# Designing an antibody against ribosomal protein bS6

A binder for this site has to cover aromatic and aliphatic side chains that lie among charged ones. Covering a hydrophobic patch is usually favorable, but covering a charge costs it its water, which a polar partner must replace. The target is small ribosomal subunit protein bS6 from a candidate division WOR-3 bacterium, and the binder is an antibody Fv. All structures here are models, so read every effect on binding as a prediction, not a measurement.

Target sequence: MTNHNKYECVIILSEKMSEEEINKINNDLKNIFQNCGANNIVLDKKEKRKFAYPIKKLEYGYYLFYKFESPAETIDKIKESIKHNENILRSYFINYGRD

Starting design: VH: QVQLVQSGAEVKKPGSSVKVSCKASGGTYSNYAIGWVRQAPGQGLEWVGSVIMSNGKANYARKFQGRVTITADKSSNIAYMELTSLRFEDTAVYYCARSVVEYLGLTGAVLEYGMDVWGQGTTVTVSS VL: QSALTQPPSASGSPGQSVTISCTGTYNDVNPVDLFSWYQQHAGKVPKLMIFEADERASGVPDRFSGSKSGNTASLTVSGLQAEDEADYYCSSYDLSKNTSVFGGGTKLTVL

Predicted complex (target, then binder):
């Protein structure tokens, strides 16, 4: 039927964000993922990490770890939807299987 | 501050094997990979493979799969690249280079950043 | 064969800006988007200039900048100087396969 892949997505947020702001962006991100075609969206983990290299001169960021299932074309839609968000420093998408 | 020093030049016959070493010294990073990149005379850069020093996990370019083995001796901070069944077209300078590594996600995905420290290169000449 | 396409040459006069492109092949499983750029002067080892498409490596002057759009990365050298004459290679890292690939290289000439 449809070609759905299993993805892990890592979103890195500015260390300057409050817990309330992080919760809001988490909800916004889940809505964006769903609207772009992702299913079974789960936030598996959230943690603060020191960067291996400074990003925009910041030394730390909040890492949000998502899993979801989607067609491959959903990834480009998500990237397009989030590219102008200044609080999202980096996004990574890892294909780890096919459903 | 990290330095990579490679073993010396090699002259090999077709059909034989070569093993090049790359010793890392200095630096404070605990997680990195050693990548291997070759450059034939007058040609561009070609990625051969890499190894994560902490766990010995290696990955190879498809072109070299089956002929290359890349290993890590983490106790000595030495990485090795062994290339077998040598051909004349394997004549090249072989570089090792360090990439900082970050583990991402619950599946253990590995991000290798750019290769920011390079060894001096090891010339391998394949001639009869 | 490399999956990254670069122009074989580029040129500019001192003080001008030059942009070198690097385009990846379409991949409906893994997009090509984790780009790096390397500079290699004749007879020298390569030097990392840009990683993560737009982050300058330590010690790289501000006149070197990187960007990406879709499967294409761009390296822009502004305020071109004679010492910028070198070969420039893009590379990309496949996060799902943990492999890398280099483009064919671009010889930048300063006129």
């Amino acid at each position: 039927m449809t070609n759905h892949n299993k993805y892990e997505c890592v979103i890195i947020l500015s260390e300057k964000m409050s817990e309330e702001e992080i919760n809001k962006i988490n909800n916004d991100l889940k809505n964006i993922f769903q609207n772009c075609g992702a299913n079974n969206i789960v936030l598996d983990k959230k943690e603060k990490r020191k960067f291996a290299y400074p990003i925009k001169k910041l030394e730390y960021g909040y890492y949000l770890f998502y899993k979801f299932e989607s067609p491959a074309e959903t990834i480009d839609k998500i990237k397009e939807s989030i590219k102008h968000n200044e609080n999202i420093l980096r996004s990574y998408f890892i294909n780890y299987g096919r459903d | 501050q990290v330095q990579l020093v490679q073993s010396g030049a090699e002259v090999k016959k077709p059909g034989s094997s070569v093993k090049v070493s790359c010793k890392a010294s200095g630096g404070t990073y605990s997680n990195y990979a050693i990548g291997w990149v070759r450059q034939a005379p007058g040609q561009g850069l070609e990625w051969v493979g890499s190894v994560i020093m902490s766990n010995g996990k290696a990955n190879y370019a498809r072109k070299f799969q089956g002929r290359v083995t890349i290993t890590a001796d983490k106790s000595s901070n030495i990485a090795y690249m062994e290339l077998t069944s040598l051909r004349f077209e394997d004549t090249a300078v072989y570089y090792c280079a360090r990439s900082v590594v970050e583990y991402l996600g619950l599946t253990g995905a590995v991000l290798e950043y750019g290769m920011d420290v390079w060894g001096q290169g090891t010339t391998v000449t394949v001639s009869s | 064969q490399s999956a990254l396409t670069q122009p074989p040459s580029a040129s500019g006069s001192p003080g001008q800006s030059v942009t070198i492109s690097c385009t990846g092949t379409y991949n409906d499983v893994n997009p090509v988007d984790l780009f790096s750029w390397y500079q290699q002067h004749a007879g020298k080892v390569p030097k990392l200039m840009i990683f993560e498409a737009d982050e300058r490596a330590s010690g790289v002057p501000d006149r070197f900048s990187g960007s990406k759009s879709g499967n294409t990365a761009s390296l822009t050298v502004s305020g071109l100087q004679a010492e910028d004459e070198a070969d420039y290679y893009c590379s990309s890292y496949d996060l799902s396969k943990n492999t890398s690939v280099f483009g064919g290289g671009t010889k930048l000439t300063v006129l």

Numbering runs sequentially along each chain, and antibody residues are labelled heavy or light. At the start, heavy CDR-H3 reaches across the target's strands, while the light chain contacts target K79, R90 and the stretch from Y92 to N95. Each design is built on and compared with the template, the best design so far.

1. Heavy L104->R / light N30->H / light D33->Y / light L95->Y is predicted to weaken binding. Heavy R104 still rests against target Y92, light H30 reaches target A72 and I75, and light Y95 adds a hydrogen bond to the backbone of target F93. However, light Y33 gives up the salt bridge to target K79, and light S96 loses its bond to target N95. These polar losses may outweigh the gains.

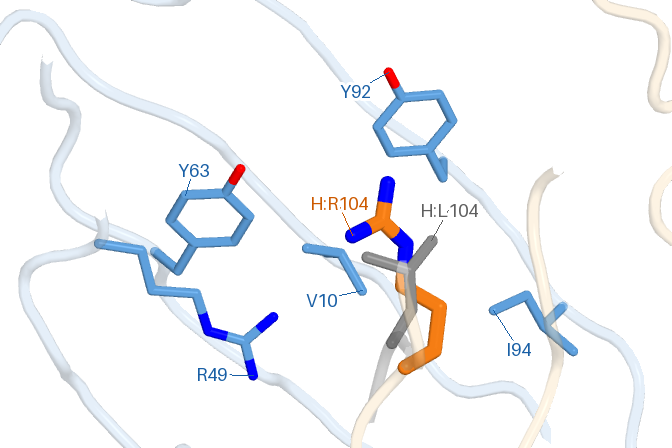
Heavy L104->R near target Y63 and Y92, with the old side chain gray, the new one orange and target residues blue. Only one of the repeated predictions is pictured each time, with dashes for its possible hydrogen bonds; the description keeps to bonds found in a majority of the models.

2. Light F51->Y is predicted to leave binding about the same. This framework residue keeps its ring against target Y53, and the new hydroxyl bonds to the backbone of target P54. The bond may only repay the cost of taking those groups out of water. The template is unchanged.

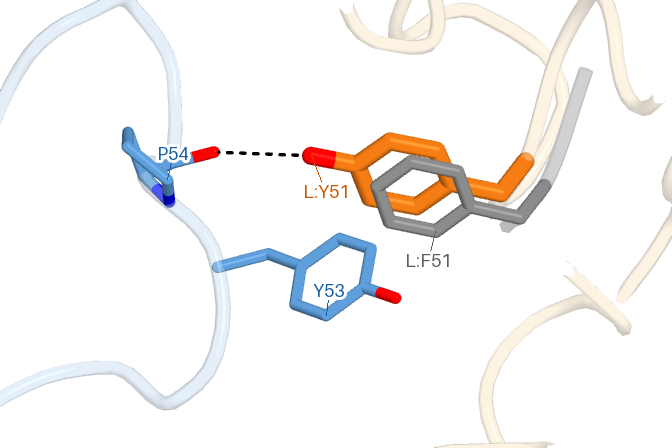
Light F51->Y beside target Y53 and P54.

3. Heavy L111->Y / light V29->I / light D33->W / light L95->D is expected to be a much weaker binder. The model cannot place the antibody reliably, so any explanation rests on the old contacts. The set removes the partner of target K79 and puts a charge where light L95 lay against target Y92 and I94, both plausible costs.

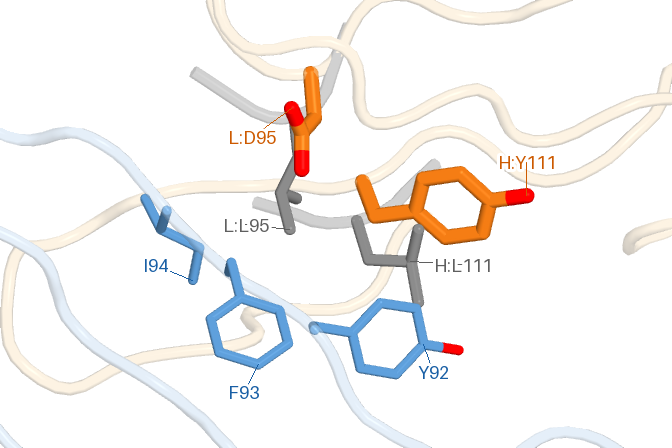
Light L95->D and heavy L111->Y with target Y92, F93 and I94.

4. With heavy M53->P / heavy G105->F / heavy T107->S / light S96->M, predicted binding hardly changes. Heavy F105 fills space against target E8, V10, Y92 and I94, while heavy S107 keeps the bonds to target E8. Light M96 trades a backbone hydrogen bond at target N95 for nonpolar contact, and heavy position 53 stays out of the interface. The extra packing brings no net benefit, and none of these mutations is carried forward.

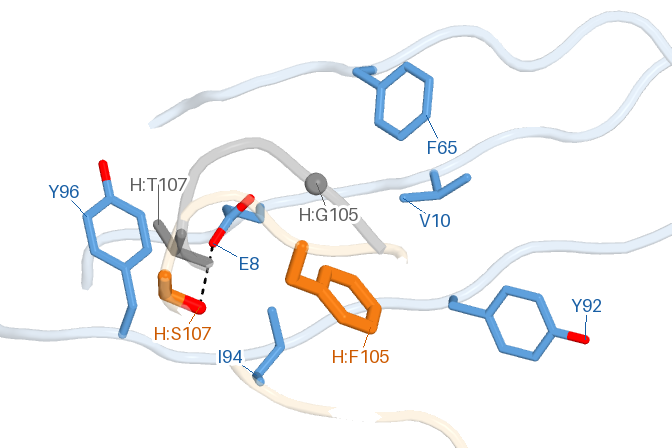
Heavy T107->S and G105->F among target E8, V10, Y92, I94 and Y96.

5. Heavy G105->F / heavy L111->W / heavy D116->Y / light E52->V is expected to hurt. Heavy F105 again packs broadly, and heavy W111 stays on target Y92. But light V52 cannot reproduce the glutamate's salt bridge to target R90 or its hydrogen bond to target Y92, and heavy Y116 touches target Y53 without bonding to it. The bridge to target K79 also goes. Added bulk seems a poor substitute for these polar pairs.

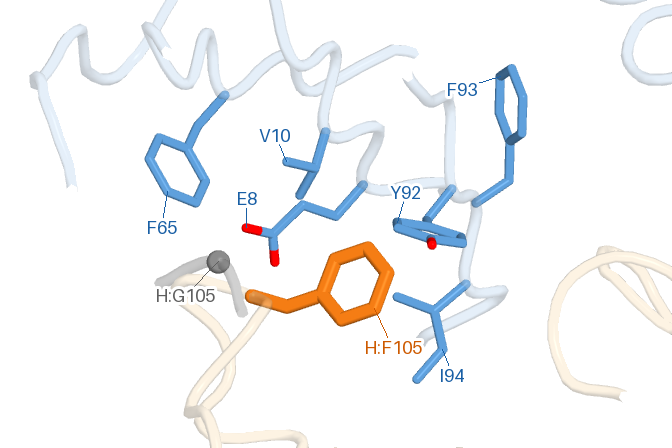
Heavy G105->F with target E8, V10, Y92, F93 and I94.

6. Heavy L104->K / heavy T107->I / heavy L111->I / heavy D116->F is predicted to bind far more weakly. Heavy I107 loses the bonds to target E8, heavy F116 loses hold of target Y53, and heavy I111 remains on target Y92. Heavy K104 bonds to target Y63, but the salt bridges to target R49 and K79 disappear. The lysine may compete with target R49 for nearby heavy E102, although its effect is not isolated.

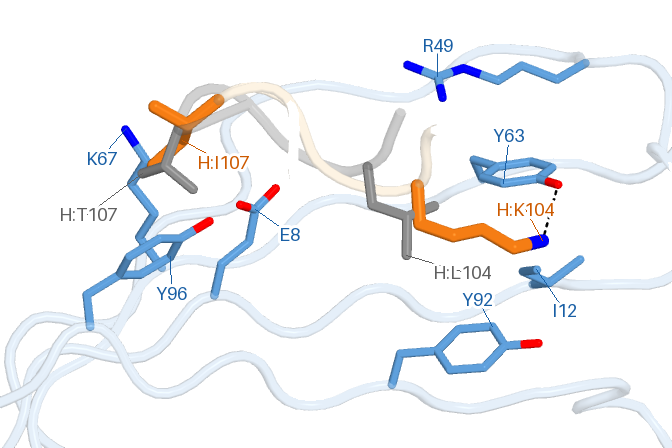
Heavy L104->K and T107->I with target E8, R49, Y63, Y92 and Y96.

7. Heavy T107->S on its own makes no clear difference to predicted binding. Serine retains the side-chain bond to target E8 and the contact with target Y96, though the backbone bond to target E8 drops out. Threonine's methyl group appears dispensable. The template keeps T107 for now.

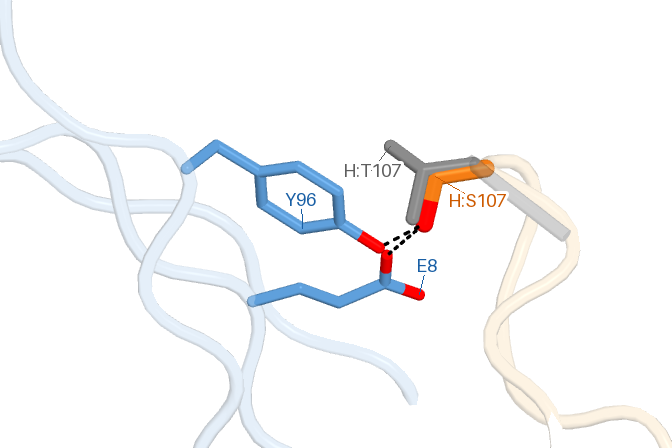
Heavy T107->S beside target E8 and Y96.

8. Heavy V100->F / light D28->Q / light N30->Y / light L95->H is expected to be a weaker binder. Heavy F100 stays on target Y53, light Q28 only grazes the surface, and light Y30 settles against target N95. Light H95 bonds to the backbone of target F93 but leaves target Y92, and light S96 loses its hydrogen bond. Disturbing CDR-L3 may be the cost.

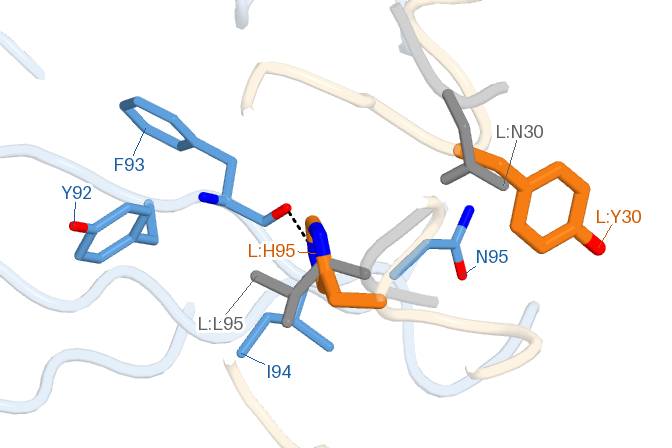
Light L95->H and N30->Y along target Y92 to N95.

9. Heavy L106->T is predicted to strengthen binding. The leucine lay against target D44, K45 and K67, a charged patch to which its side chain could offer no hydrogen bonds. Threonine bonds to target D44 and K67 and keeps the backbone bond to target E8. Next door, heavy T107 exchanges its backbone bond to target E8 for a bond to target Y96. A small hydroxyl side chain probably suits this patch because it can both donate and accept. This design becomes the template.

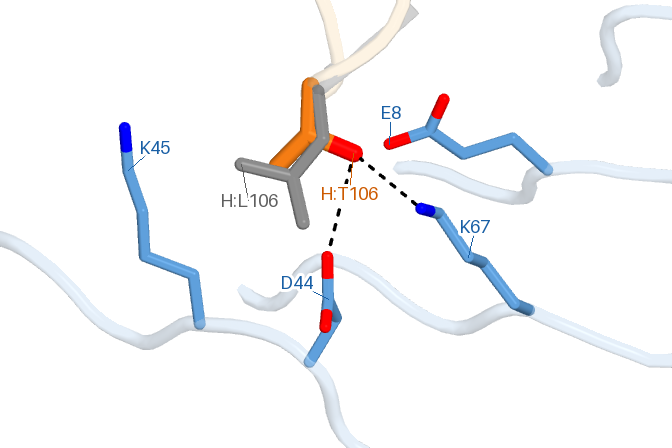
Heavy L106->T among target E8, D44, K45 and K67.

10. Heavy L104->R / light D54->E / light L95->Y / light S96->L is expected to hurt badly. No dependable binding arrangement emerges, so the new contacts are unknown. The replaced residues had packed on target Y92 and I94, paired with target R90 and bonded to target N95, and the damage cannot be assigned among them.

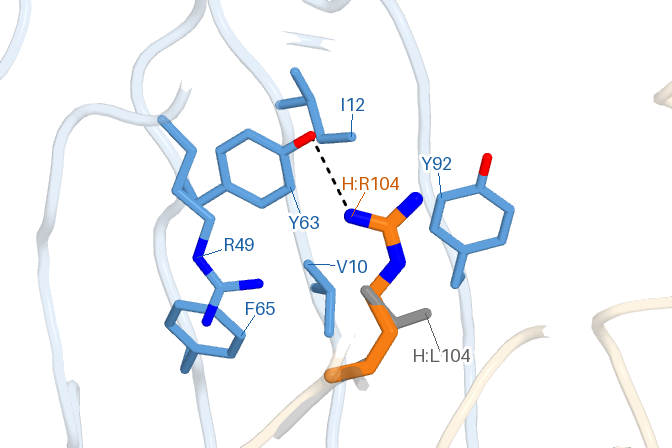
Heavy L104->R with target V10, R49, Y63, F65 and Y92.

11. Heavy T107->S / heavy L111->F / heavy Y113->H / light F51->Y is predicted to bind more tightly. Heavy S107 bonds to target E8 and now K67, in place of target Y96. Heavy F111 brings an aromatic ring to target Y92, heavy H113 preserves contact with target A52 and Y53, and light Y51 bonds to the backbone of target P54. The serine and tyrosine were each neutral alone on the starting design, so the gain may come from the other mutations or from the combination. All four enter the template.

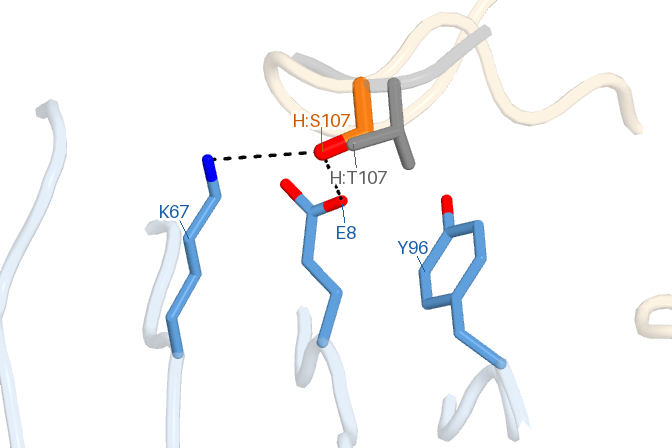
Heavy T107->S with target E8, K67 and Y96.

12. Light Y93->E is predicted to weaken binding. Neither side chain holds a steady contact with the target. Light S96 loses its packing on target N95, while heavy E102 and S107 gain contacts, so the interface offers no clear explanation. The tyrosine may support the shape of CDR-L3.

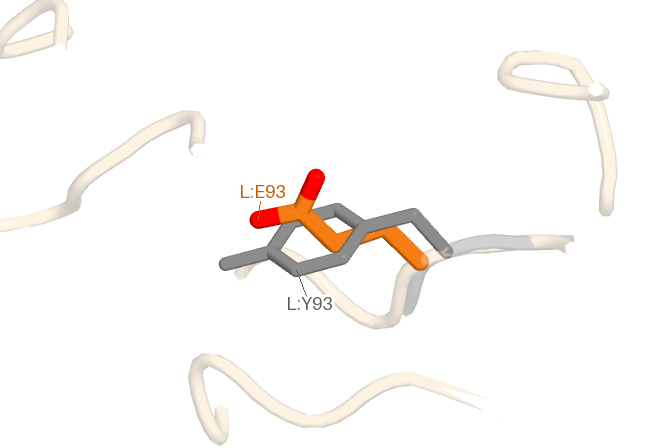
Light Y93->E, with no target residue near enough to draw.

13. Heavy V100->D / heavy E102->L / light Y51->N / light L95->P is expected to be a far weaker binder. Heavy L102 still touches target Y63 but can neither bond to it nor pair with target R49. Heavy D100 and light N51 both leave target Y53, and light P95 leaves target Y92 and I94. The likely problem is a double mismatch, with polar groups facing a ring and a hydrocarbon facing a charge.

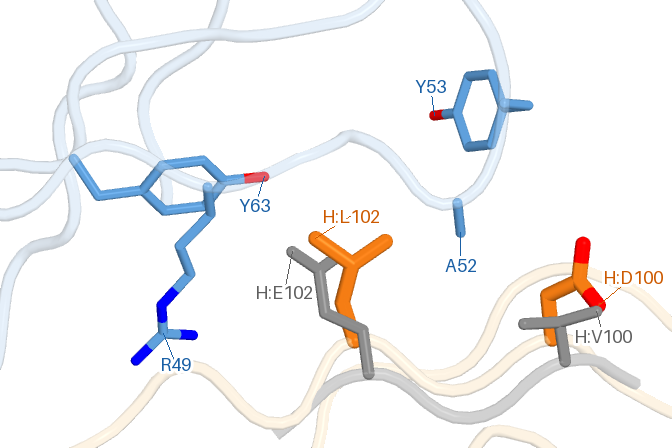
Heavy E102->L and V100->D near target R49, A52, Y53 and Y63.

14. Heavy T106->L / light P31->A / light D33->E / light Y51->F is predicted to bind more weakly. Restoring leucine removes the bonds to target D44 and K67, and light F51 drops the bond to target P54. Light E33 preserves the bridge to target K79, while light A31 makes no steady contact. The result agrees with design 9, though the other mutations may contribute.

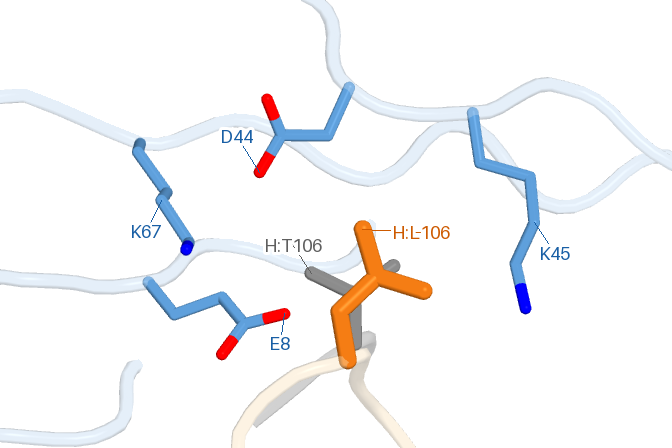
Heavy T106->L among target E8, D44, K45 and K67.

15. Heavy S107->V / light V29->F / light E52->L / light S96->Y is predicted to weaken binding sharply. Heavy V107 holds target E8 through its backbone but has no hydroxyl for target E8 or K67. Light L52 abandons target R90 and Y92 for I55. Light F29 moves onto target N95, which light Y96 now only brushes, and the bridge to target R49 is lost too. Again, nonpolar contact appears unable to replace the polar network.

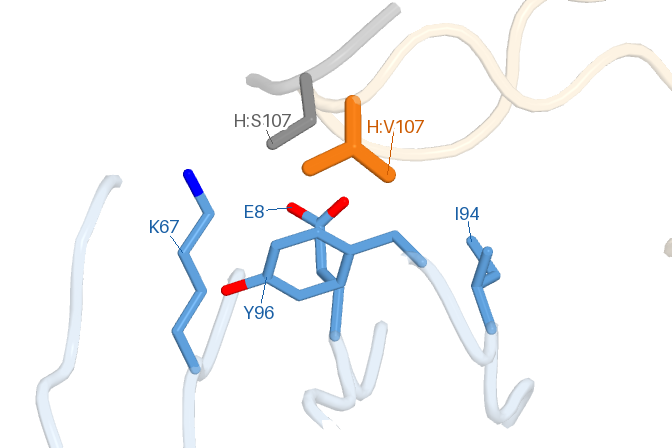
Heavy S107->V with target E8, K67, I94 and Y96.

16. Heavy Y32->F / heavy V110->T / light P31->A / light F35->V is expected to help. None of the new side chains contacts the target steadily. Instead, light V29 gains packing on target I75 and a backbone bond to target K79, and heavy D116 packs against target Y53. The same light V29 contacts appeared in design 14, which also carried light A31, so removing the proline may let CDR-L1 settle differently. No mutation is isolated here, and the whole set joins the template.

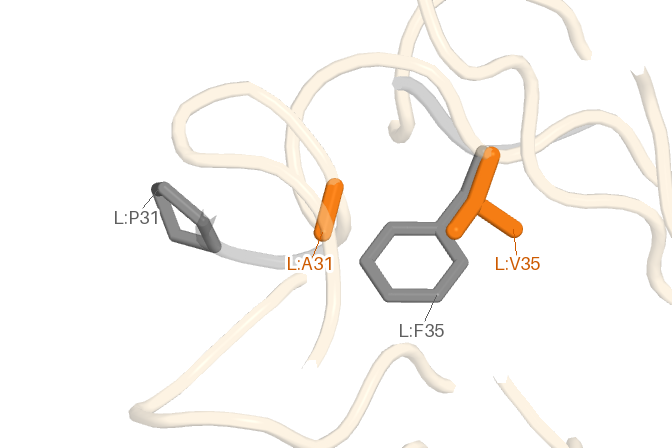
Light P31->A and F35->V, with the old binder laid onto the new pose and no target residue near enough to draw.

17. Heavy D116->E / light L34->F / light E52->Y / light S96->T is expected to hurt severely. Heavy E116 and light F34 keep their predecessors' contacts. Light Y52 retains a backbone bond to target R90 but loses the salt bridge and the bond to target Y92, and light T96 lets go of target N95. Heavy F111 and light L95 also come away from target Y92, suggesting that the larger rings crowd this region.

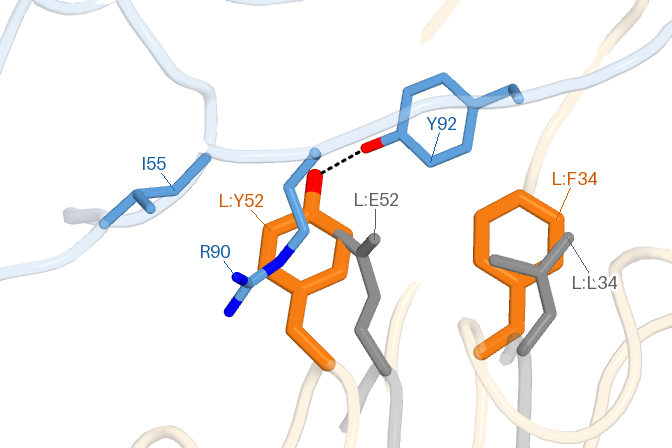
Light E52->Y and L34->F around target I55, R90 and Y92.

18. Heavy Y103->L / heavy L104->I / heavy D116->F / light Y51->F is predicted to bind more weakly. Heavy L103 keeps the backbone bond to target R49, but heavy I104 shifts from target V10 and Y92 to I94. The phenylalanines both touch target Y53 while forfeiting the bonds to target Y53 and P54, and heavy S107 loses its bond to target E8. These losses probably add up.

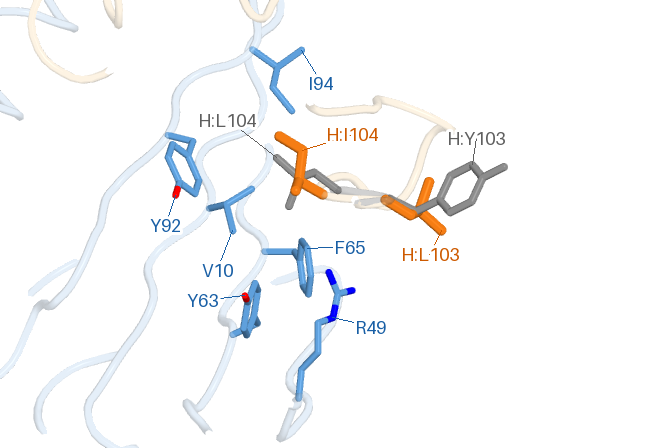
Heavy L104->I and Y103->L with target V10, R49, Y92 and I94.

The best design overall is design 16, which also carries the mutations of designs 9 and 11. It is predicted to bind far more tightly than the start, and its interface is modelled with confidence.

Final design: VH: QVQLVQSGAEVKKPGSSVKVSCKASGGTYSNFAIGWVRQAPGQGLEWVGSVIMSNGKANYARKFQGRVTITADKSSNIAYMELTSLRFEDTAVYYCARSVVEYLGTSGATFEHGMDVWGQGTTVTVSS VL: QSALTQPPSASGSPGQSVTISCTGTYNDVNAVDLVSWYQQHAGKVPKLMIYEADERASGVPDRFSGSKSGNTASLTVSGLQAEDEADYYCSSYDLSKNTSVFGGGTKLTVL

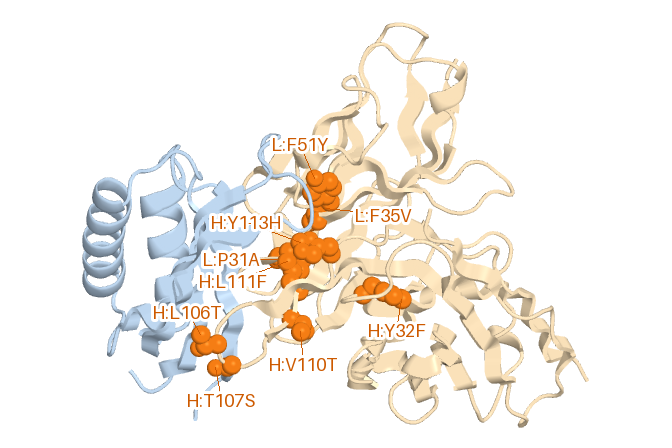
The final complex, with the target pale blue, the binder pale orange and the side chains that differ from the start as orange spheres.

The predictions favor small hydroxyl side chains at heavy 106 and 107, facing target E8, D44 and K67. Threonine at heavy 106 is the best-supported choice because it was tested alone. They also favor acidic partners for the target's basic residues: heavy E102 for R49, light D33 for K79, and light E52, D54 and E55 for R90. Target Y92 and I94 suit nonpolar cover from heavy L104, A109 and F111 and light L34 and L95. Target Y53 is held by heavy V100, H113 and D116 and light Y51, while light S96 bonds to the backbone of target N95.

The predictions argue against replacing these polar partners with hydrophobic bulk, putting a positive charge at heavy 104, or changing light L95, although that evidence comes from combined mutations. Residues without direct contacts also deserve care: keep light Y93, and expect changes within the loops to affect how their neighbors meet the target.